Biochemist: The target is a gene transfer agent family protein from Agrobacterium, with this sequence: MTIKSQFDGAEREFKIDPKHVAMFEGVLGRSLFAVLKEFTAGQWRFNDLALVLSFSLYGPTADLRRIDDMARSASRLGMPYSGIFPYSPHPAVIKHLQDEGHGNYADLAAAILSEAIFRGATPNGEA

The starting nanobody, numbered sequentially along its chain, is: EVQLVESGGGVVQPGGSLRLSCVASRITFSMLIIAWYRQTPGNQRDWLATIYLRGRTDYADSVKGRFTVSRDNAKNTVYLQMNSLRPEDTALYYCRDLIYGYWGQGTLVTVSS

Backbone model:
């Protein structure tokens, strides 16, 4: 299920695809659950907020997918990848957060993270 | 564990109004983000409105201007005020907690003459 919200003047859908969770944890440098705990504790950072909104709106870039493919291939060969997962917040997301007061969107980011983590417990009738 | 109970559904004429309630239990109120959805037979649940922790509200284009979501933290209750109801608003209405993912049982709204 996606999280829907009005964002940047339009009704938008926010989703972290289950197959991209490990990739996005590479971007964040820690687990989604650790980031969710920071958000619920009021200890969120601007860049993490912008990354959650950007990744859930636009998904991975070609460069990020390439690095993730390489990292998965290395893992299958017993050579875990420890390098950078390149990804920058989308400029439109940064602009919206600056214009509207970025703190007003921390709970939206928390909802997006929670949906990504707990989707396996989806109620009946949900995809 | 969170338990959500919707109420206030019923039968109204087109152009009428209804106020739905979503009562939350077994959770700290300051942690709840509540969204309203509706479902017609054979379709997925459609998002309608969200009320966030600090009171910001958000609406789907299909209901903006007609529906208003509000919160009474003293009563652990979120409301959905529905005005100018149309036959296409006939559906089963659900509230959902977006942090823990729990759903209510739903309350039926029928708009017919």
């Amino acid at each position: 299920m996606t999280i829907k919200s009005q964002f940047d003047g339009a009704e938008r859908e926010f989703k972290i695809d289950p197959k991209h969770v490990a990739m996005f944890e590479g971007v964040l440098g820690r687990s989604l659950f650790a980031v969710l705990k920071e958000f619920t504790a009021g200890q969120w950072r601007f860049n993490d907020l912008a990354l959650v909104l950007s990744f859930s709106l636009y998904g991975p870039t070609a460069d990020l997918r390439r690095i993730d493919d390489m990292a998965r291939s290395a893992s299958r060969l017993g050579m875990p990848y420890s390098g950078i997962f390149p990804y920058s917040p989308h400029p439109a997301v940064i602009k919206h957060l600056q214009d509207e007061g970025h703190g007003n969107y921390a709970d939206l980011a928390a909802a997006i993270l929670s949906e990504a983590i707990f989707r396996g417990a989806t109620p009946n009738g949900e995809a | 564990e969170v338990q959500l109970v919707e109420s206030g559904g019923g039968v109204v004429q087109p152009g009428g109004s209804l106020r739905l309630s979503c009562v939350a239990s077994r959770i700290t109120f300051s942690m709840l983000i509540i969204a309203w959805y509706r479902q017609t037979p054979g379709n997925q649940r459609d998002w309608l409105a969200t009320i966030y922790l600090r009171g910001r509200t958000d609406y789907a284009d299909s209901v903006k201007g007609r529906f208003t979501v509000s919160r009474d933290n003293a009563k652990n209750t979120v409301y959905l005020q529905m005005n100018s109801l149309r036959p296409e608003d006939t559906a089963l209405y659900y509230c959902r907690d977006l942090i823990y993912g729990y759903w209510g049982q739903g309350t039926l709204v029928t708009v017919s003459s």

All structures and outcomes here come from computational prediction, so real binding may differ.

The first round is Leu98Gln, in the binder's CDR3. What does it do?

Structural biologist: Leu98 rests against the target's Ala111. The mutation is predicted to boost binding and is carried forward. Gln98 only grazes the target's Ile3, Ala111 and Ser114, while binder Arg96 gains contact with target Met1. A polar side chain may let the neighboring residues settle better, though these contacts don't fully explain the gain.

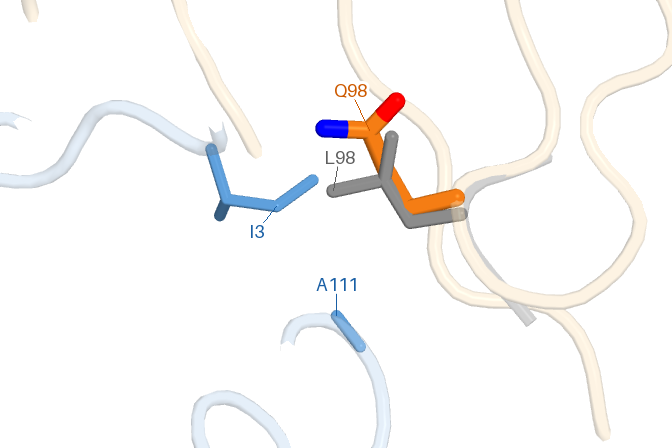
Leu98Gln beside target Ile3 and Ala111, with the old side chain gray, the new one orange and target residues blue. The close-ups each come from a single predicted structure, whose polar contacts are dashed; a bond that most other predictions lack is treated as absent in the text.

Biochemist: What about Asp58Asn, in CDR2?

Structural biologist: Asp58 hydrogen-bonds to the target's Ser5 and the backbone of Gln6, both in a strand. The variant is predicted to bind far worse than the best design so far. The model cannot place it reliably on the target, which suggests that the carboxylate matters, since asparagine is nearly the same size.

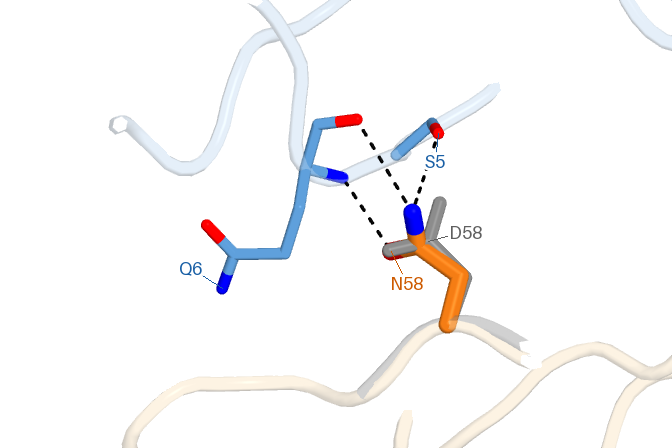
Asp58Asn with target Ser5 and Gln6.

Biochemist: How does Arg96Ser fare in CDR3?

Structural biologist: Arg96 forms a salt bridge with the target's Glu115 and lies against its Met1. Serine is computed to be highly unfavorable. No dependable binding arrangement emerges, probably because serine has neither the charge nor the reach for those partners.

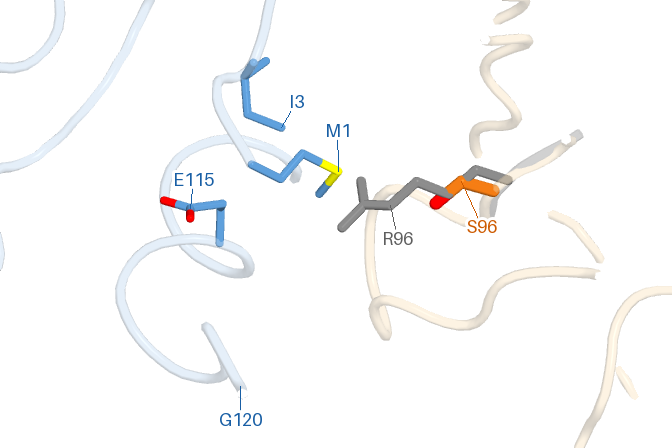
Arg96Ser with target Met1, Ile3, Glu115 and Gly120.

Biochemist: And Tyr100Thr, further along that loop?

Structural biologist: Tyr100 just brushes the target's Ser114 and Ala121. The threonine variant outperforms in silico and becomes the best design so far. Thr100 makes only slight contact with target Thr122, but binder Tyr102 now meets target Pro123. Removing a bulky, little-used ring may help the loop lie against this stretch.

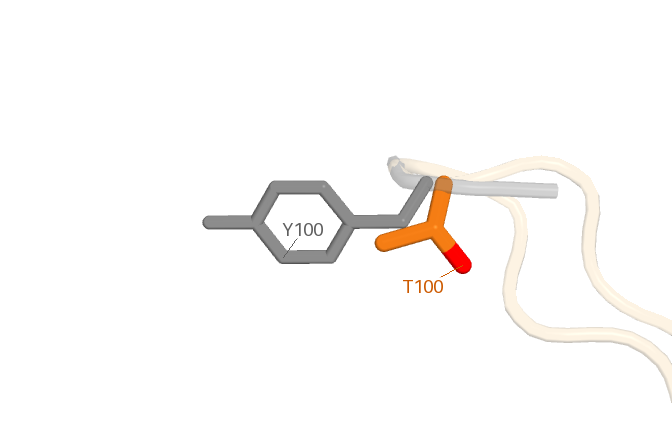
Tyr100Thr, with no target residue near enough to be drawn.

Biochemist: What happens with Leu53Thr, in CDR2?

Structural biologist: Leu53 leans on the target's Asp107 and hydrogen-bonds to it through the binder's backbone. Predicted binding improves, so Thr53 joins Gln98 and Thr100. The backbone bond stays, and threonine adds a side-chain hydrogen bond to Asp107. Binder Met31 also gains contact with target Phe39, Thr40 and Ala106. A small hydroxyl-bearing residue likely suits the carboxylate better than a greasy one does.

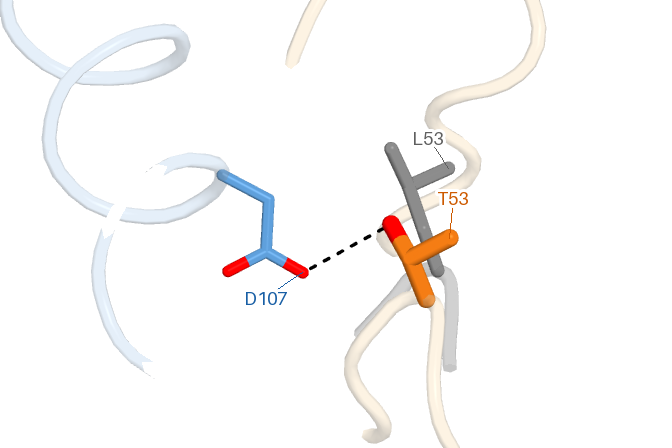
Leu53Thr with target Asp107.

Biochemist: What does Arg56Lys do in the same loop?

Structural biologist: Arg56 hydrogen-bonds to the backbone of target Asn104 and lies along Tyr105. The mutation is predicted to diminish binding. Lysine still reaches Tyr105 but loses the hydrogen bond. Binder Met31, Tyr52 and Ile99 also lose their respective links to target Ala106, Ser5 and Ala111. Positive charge alone apparently cannot replace the guanidinium group.

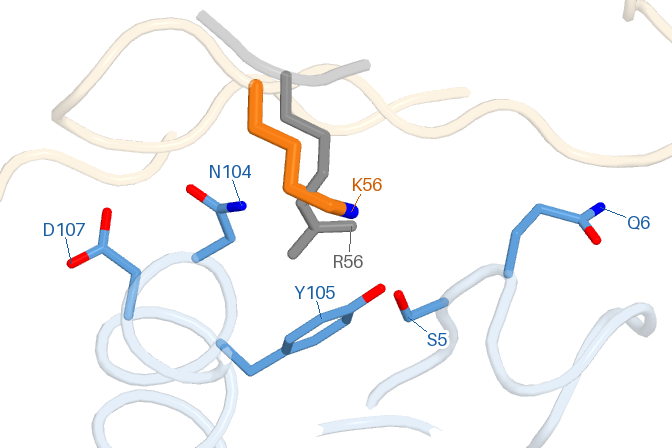
Arg56Lys with target Ser5, Gln6, Asn104, Tyr105 and Asp107.

Biochemist: And Tyr52Leu, also in CDR2?

Structural biologist: Tyr52 hydrogen-bonds to the target's Ser5 and sits against Asp107 and Leu108. This variant underperforms badly in silico. Leucine retains only Asp107, and although binder Arg56 gains contact with target Asn104, binder Met31 lets go of target Phe39, Thr40 and Ala106. Tyrosine's ring and hydroxyl probably tie the target's strand and helix into one binding surface.

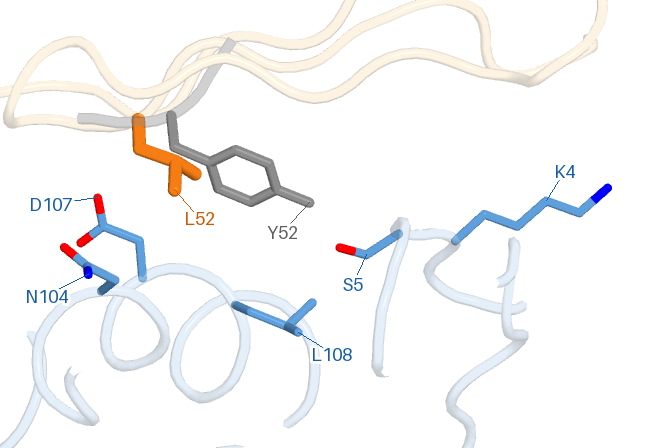
Tyr52Leu with target Lys4, Ser5, Asn104, Asp107 and Leu108.

Biochemist: Back at binder position 58, what about Asp58Tyr?

Structural biologist: The aspartate holds the target's Ser5 and Gln6 backbone through hydrogen bonds. Predicted binding falls sharply with tyrosine. The model finds no trustworthy placement, plausibly because a large neutral ring cannot reproduce the compact carboxylate's bonds.

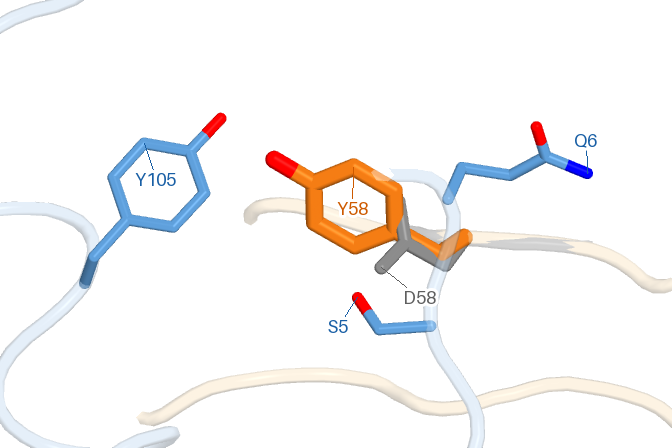
Asp58Tyr laid onto the earlier design's pose, with target Ser5, Gln6 and Tyr105.

Biochemist: How does Ser30His do, in CDR1?

Structural biologist: Ser30 only skims the target's Thr40. The variant performs about the same in silico, so serine stays. Histidine makes similarly faint contact, suggesting a peripheral position with room to spare.

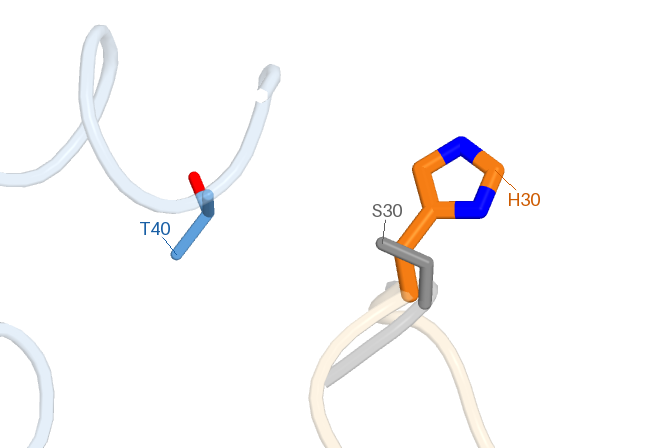
Ser30His with target Thr40.

Biochemist: What comes of Arg96Ile?

Structural biologist: Arg96 still pairs with the target's Glu115 and contacts Met1. Isoleucine is computed to be unfavorable, though less severely than serine. It keeps Met1 but gives up the salt bridge, and binder Met31 loses target Phe39. The retained hydrophobic contact may soften the loss of charge.

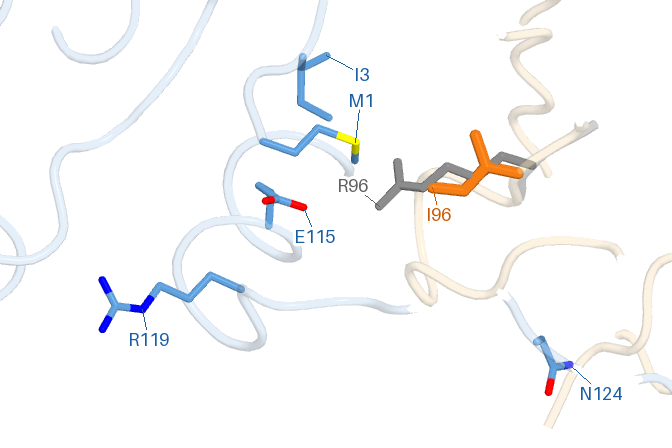
Arg96Ile with target Met1, Ile3, Glu115, Arg119 and Asn124.

Biochemist: And Arg56Phe?

Structural biologist: Arg56 engages the target's Asn104 backbone and Tyr105. With phenylalanine, the design is predicted to bind much worse. Its position on the target becomes uncertain. The ring cannot donate a hydrogen bond, and any stacking with Tyr105 seems insufficient to compensate.

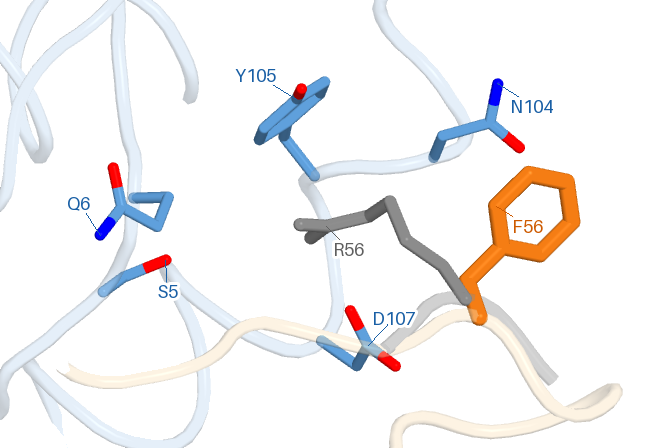
Arg56Phe laid onto the earlier design's pose, with target Ser5, Gln6, Asn104, Tyr105 and Asp107.

Biochemist: What does Asp58Asn do now that Thr53 and Thr100 are present?

Structural biologist: Here too, Asp58 bonds to the target's Ser5 and the Gln6 backbone. The mutation is again computed to be strongly unfavorable. This time contacts can be read: asparagine keeps the Ser5 hydrogen bond and touches Gln6, but loses the backbone bond. That interaction may depend on a carboxylate, which accepts hydrogen bonds through both oxygens.

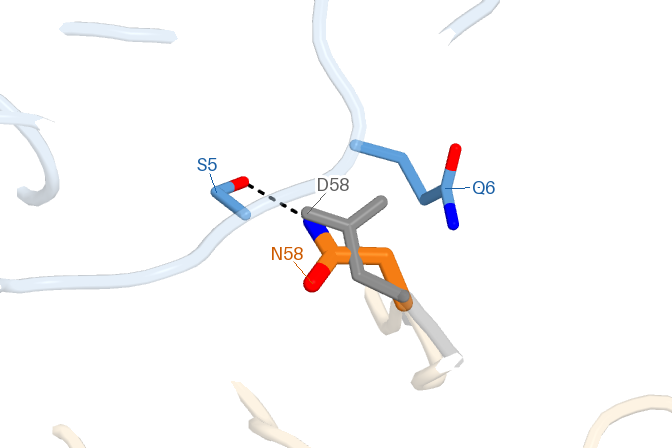
Asp58Asn with target Ser5 and Gln6.

Biochemist: What about Arg96Asn?

Structural biologist: The arginine spans the target's Met1 and Glu115. Its replacement underperforms by a wide margin in silico. Asn96 makes no consistent contact with the target. As with serine, a short polar side chain seems to forfeit both the salt bridge and the hydrophobic contact.

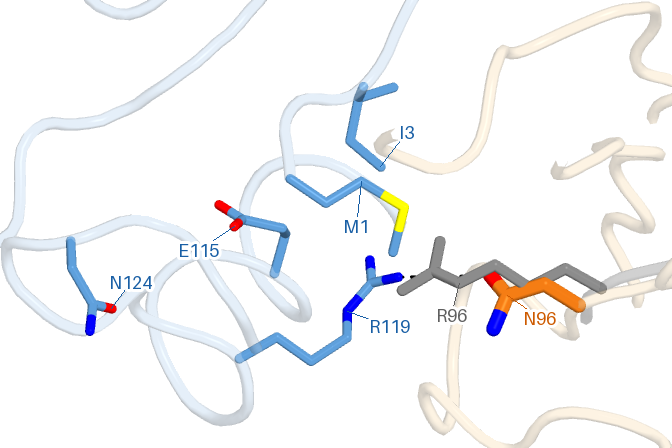
Arg96Asn with target Met1, Ile3, Glu115, Arg119 and Asn124.

Biochemist: How does Gly101Glu fare in CDR3?

Structural biologist: Gly101 has no lasting contact with the target. Glutamate is predicted to diminish binding greatly. It does meet target Glu115 and Phe118 and hydrogen-bonds to the Glu115 backbone, but this brings like charges together. Binder Met31 also loses target Phe39, Thr40 and Ala106. Repulsion and added bulk may shift the binder enough to outweigh the new contacts.

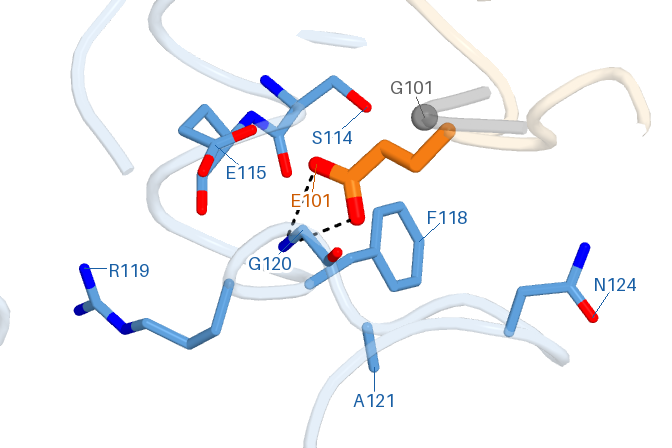
Gly101Glu with target residues including Ser114, Glu115, Phe118 and Arg119.

Biochemist: And Arg56His?

Structural biologist: Arg56 reaches across to the target's Asn104 backbone and Tyr105. The histidine variant is predicted to bind far worse. It holds neither partner, and binder Met31, Tyr52 and Ile99 lose the same links as with lysine. Histidine is probably too short. Taken together, the substitutions suggest that both arginine's length and its hydrogen-bonding tip matter.

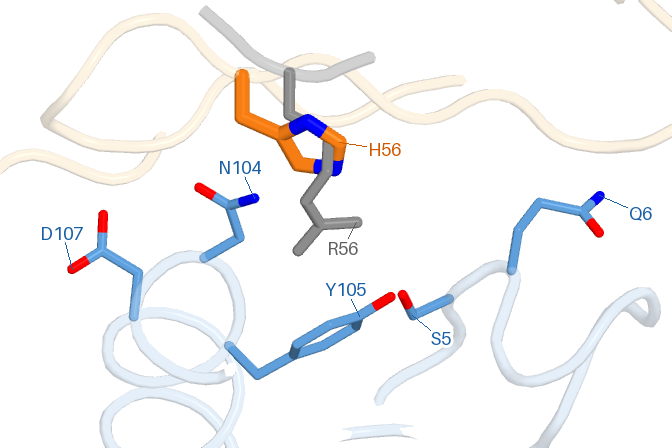
Arg56His with target Ser5, Gln6, Asn104, Tyr105 and Asp107.

Biochemist: What happens with Ser30Asn?

Structural biologist: Ser30 makes only glancing contact with the target's Thr40. Predicted binding is essentially unchanged, and the mutation is not kept. Asparagine does hydrogen-bond to the Thr40 backbone, but at the interface's edge such a bond may merely replace one with water.

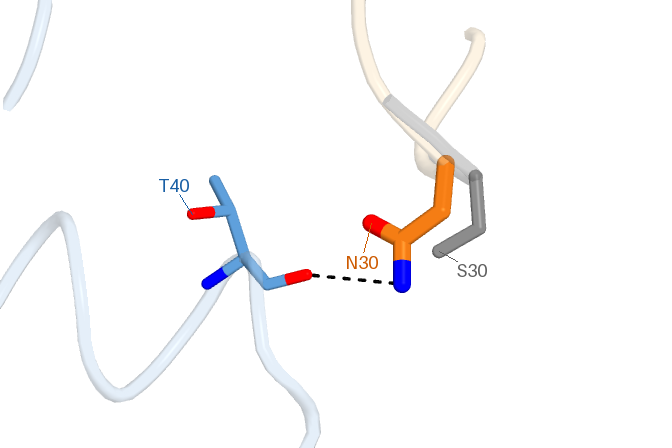
Ser30Asn with target Thr40.

Biochemist: What about Ile33Arg, also in CDR1?

Structural biologist: Ile33 sits against the target's Asp107. Arginine is computed to be very unfavorable. It contacts target Asp107 and Leu108 without forming a salt bridge. Binder Arg56 gains a hydrogen bond to target Tyr105, but binder Met31 loses target Phe39 and Ala106, and binder Tyr52 loses target Leu108. The long side chain probably crowds its neighbors.

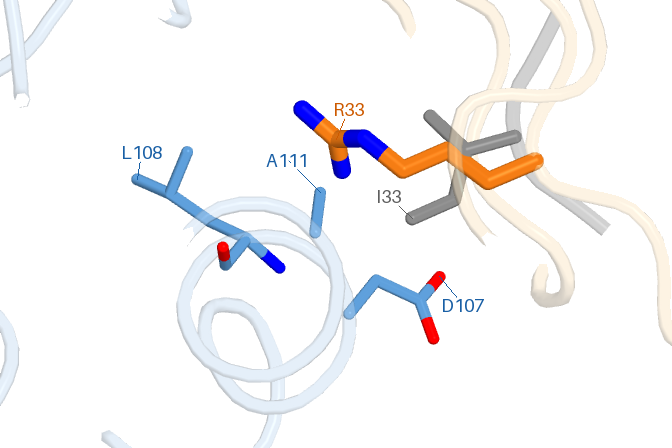
Ile33Arg with target Asp107, Leu108 and Ala111.

Biochemist: And Gly101Ser?

Structural biologist: Gly101 offers the target no stable contact. Serine is computed to be roughly neutral, so glycine remains. Ser101 rests against target Gly120 with no evident benefit. Compared with glutamate, a small uncharged residue seems easy to accommodate.

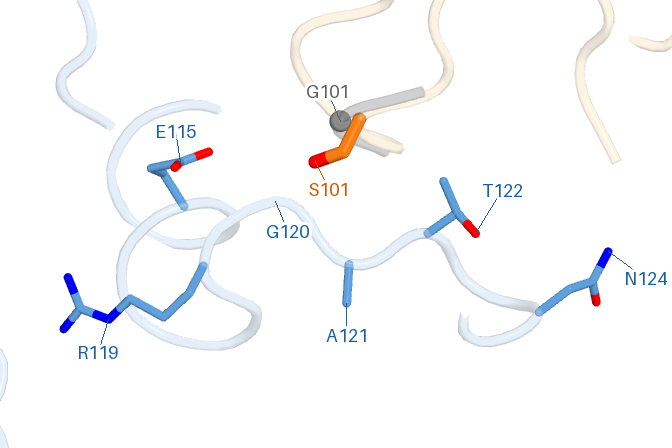
Gly101Ser with target residues including Glu115, Arg119, Gly120 and Ala121.

Biochemist: Which design comes out best overall?

Structural biologist: The one combining Leu53Thr, Leu98Gln and Tyr100Thr. It is predicted to bind far better than the starting nanobody, with a confidently modelled interface. Its sequence is: EVQLVESGGGVVQPGGSLRLSCVASRITFSMLIIAWYRQTPGNQRDWLATIYTRGRTDYADSVKGRFTVSRDNAKNTVYLQMNSLRPEDTALYYCRDQITGYWGQGTLVTVSS

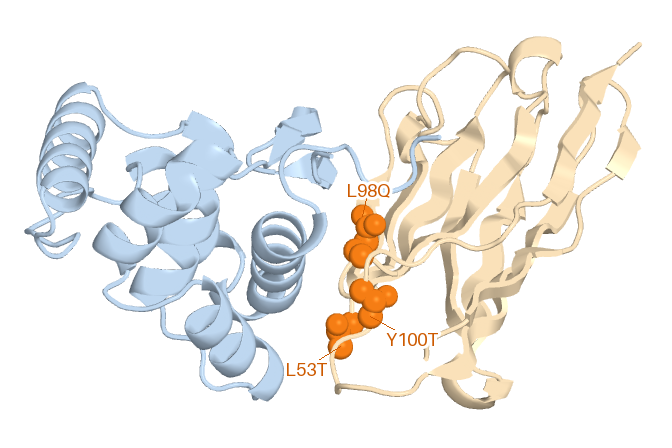
The final complex, with the target pale blue, the binder pale orange and the side chains that differ from the start as orange spheres.

Biochemist: So what does this target want from a binder?

Structural biologist: The predictions favor a CDR2 that links the target's strand and helix through precise polar contacts. That means binder Asp58 for target Ser5 and Gln6, Arg56 for the Asn104 backbone and Tyr105, and Tyr52 for Ser5, Asp107 and Leu108. A small hydroxyl-bearing residue at binder position 53 suits target Asp107, as does compact, hydrophobic Ile33.

In CDR3, they favor Arg96 reaching target Glu115 and Met1, glutamine over leucine at 98, threonine over tyrosine at 100, and a small uncharged residue at 101. Binder position 30 tolerates the polar residues tried.

Other binder residues contribute modelled contacts but go untested: Met31 at target Phe39, Thr40 and Ala106, Ile99 at Ala110, Ala111 and Ser114, and framework Trp47, Tyr37 and Trp103 near the target's N-terminus.

The predictions argue against negative charge beside target Glu115, a long charged residue at binder position 33, and replacing binder Tyr52, Arg56, Asp58 or Arg96. Even conservative swaps at 56 and 58 lower predicted binding, and an added hydrogen bond is not always a gain.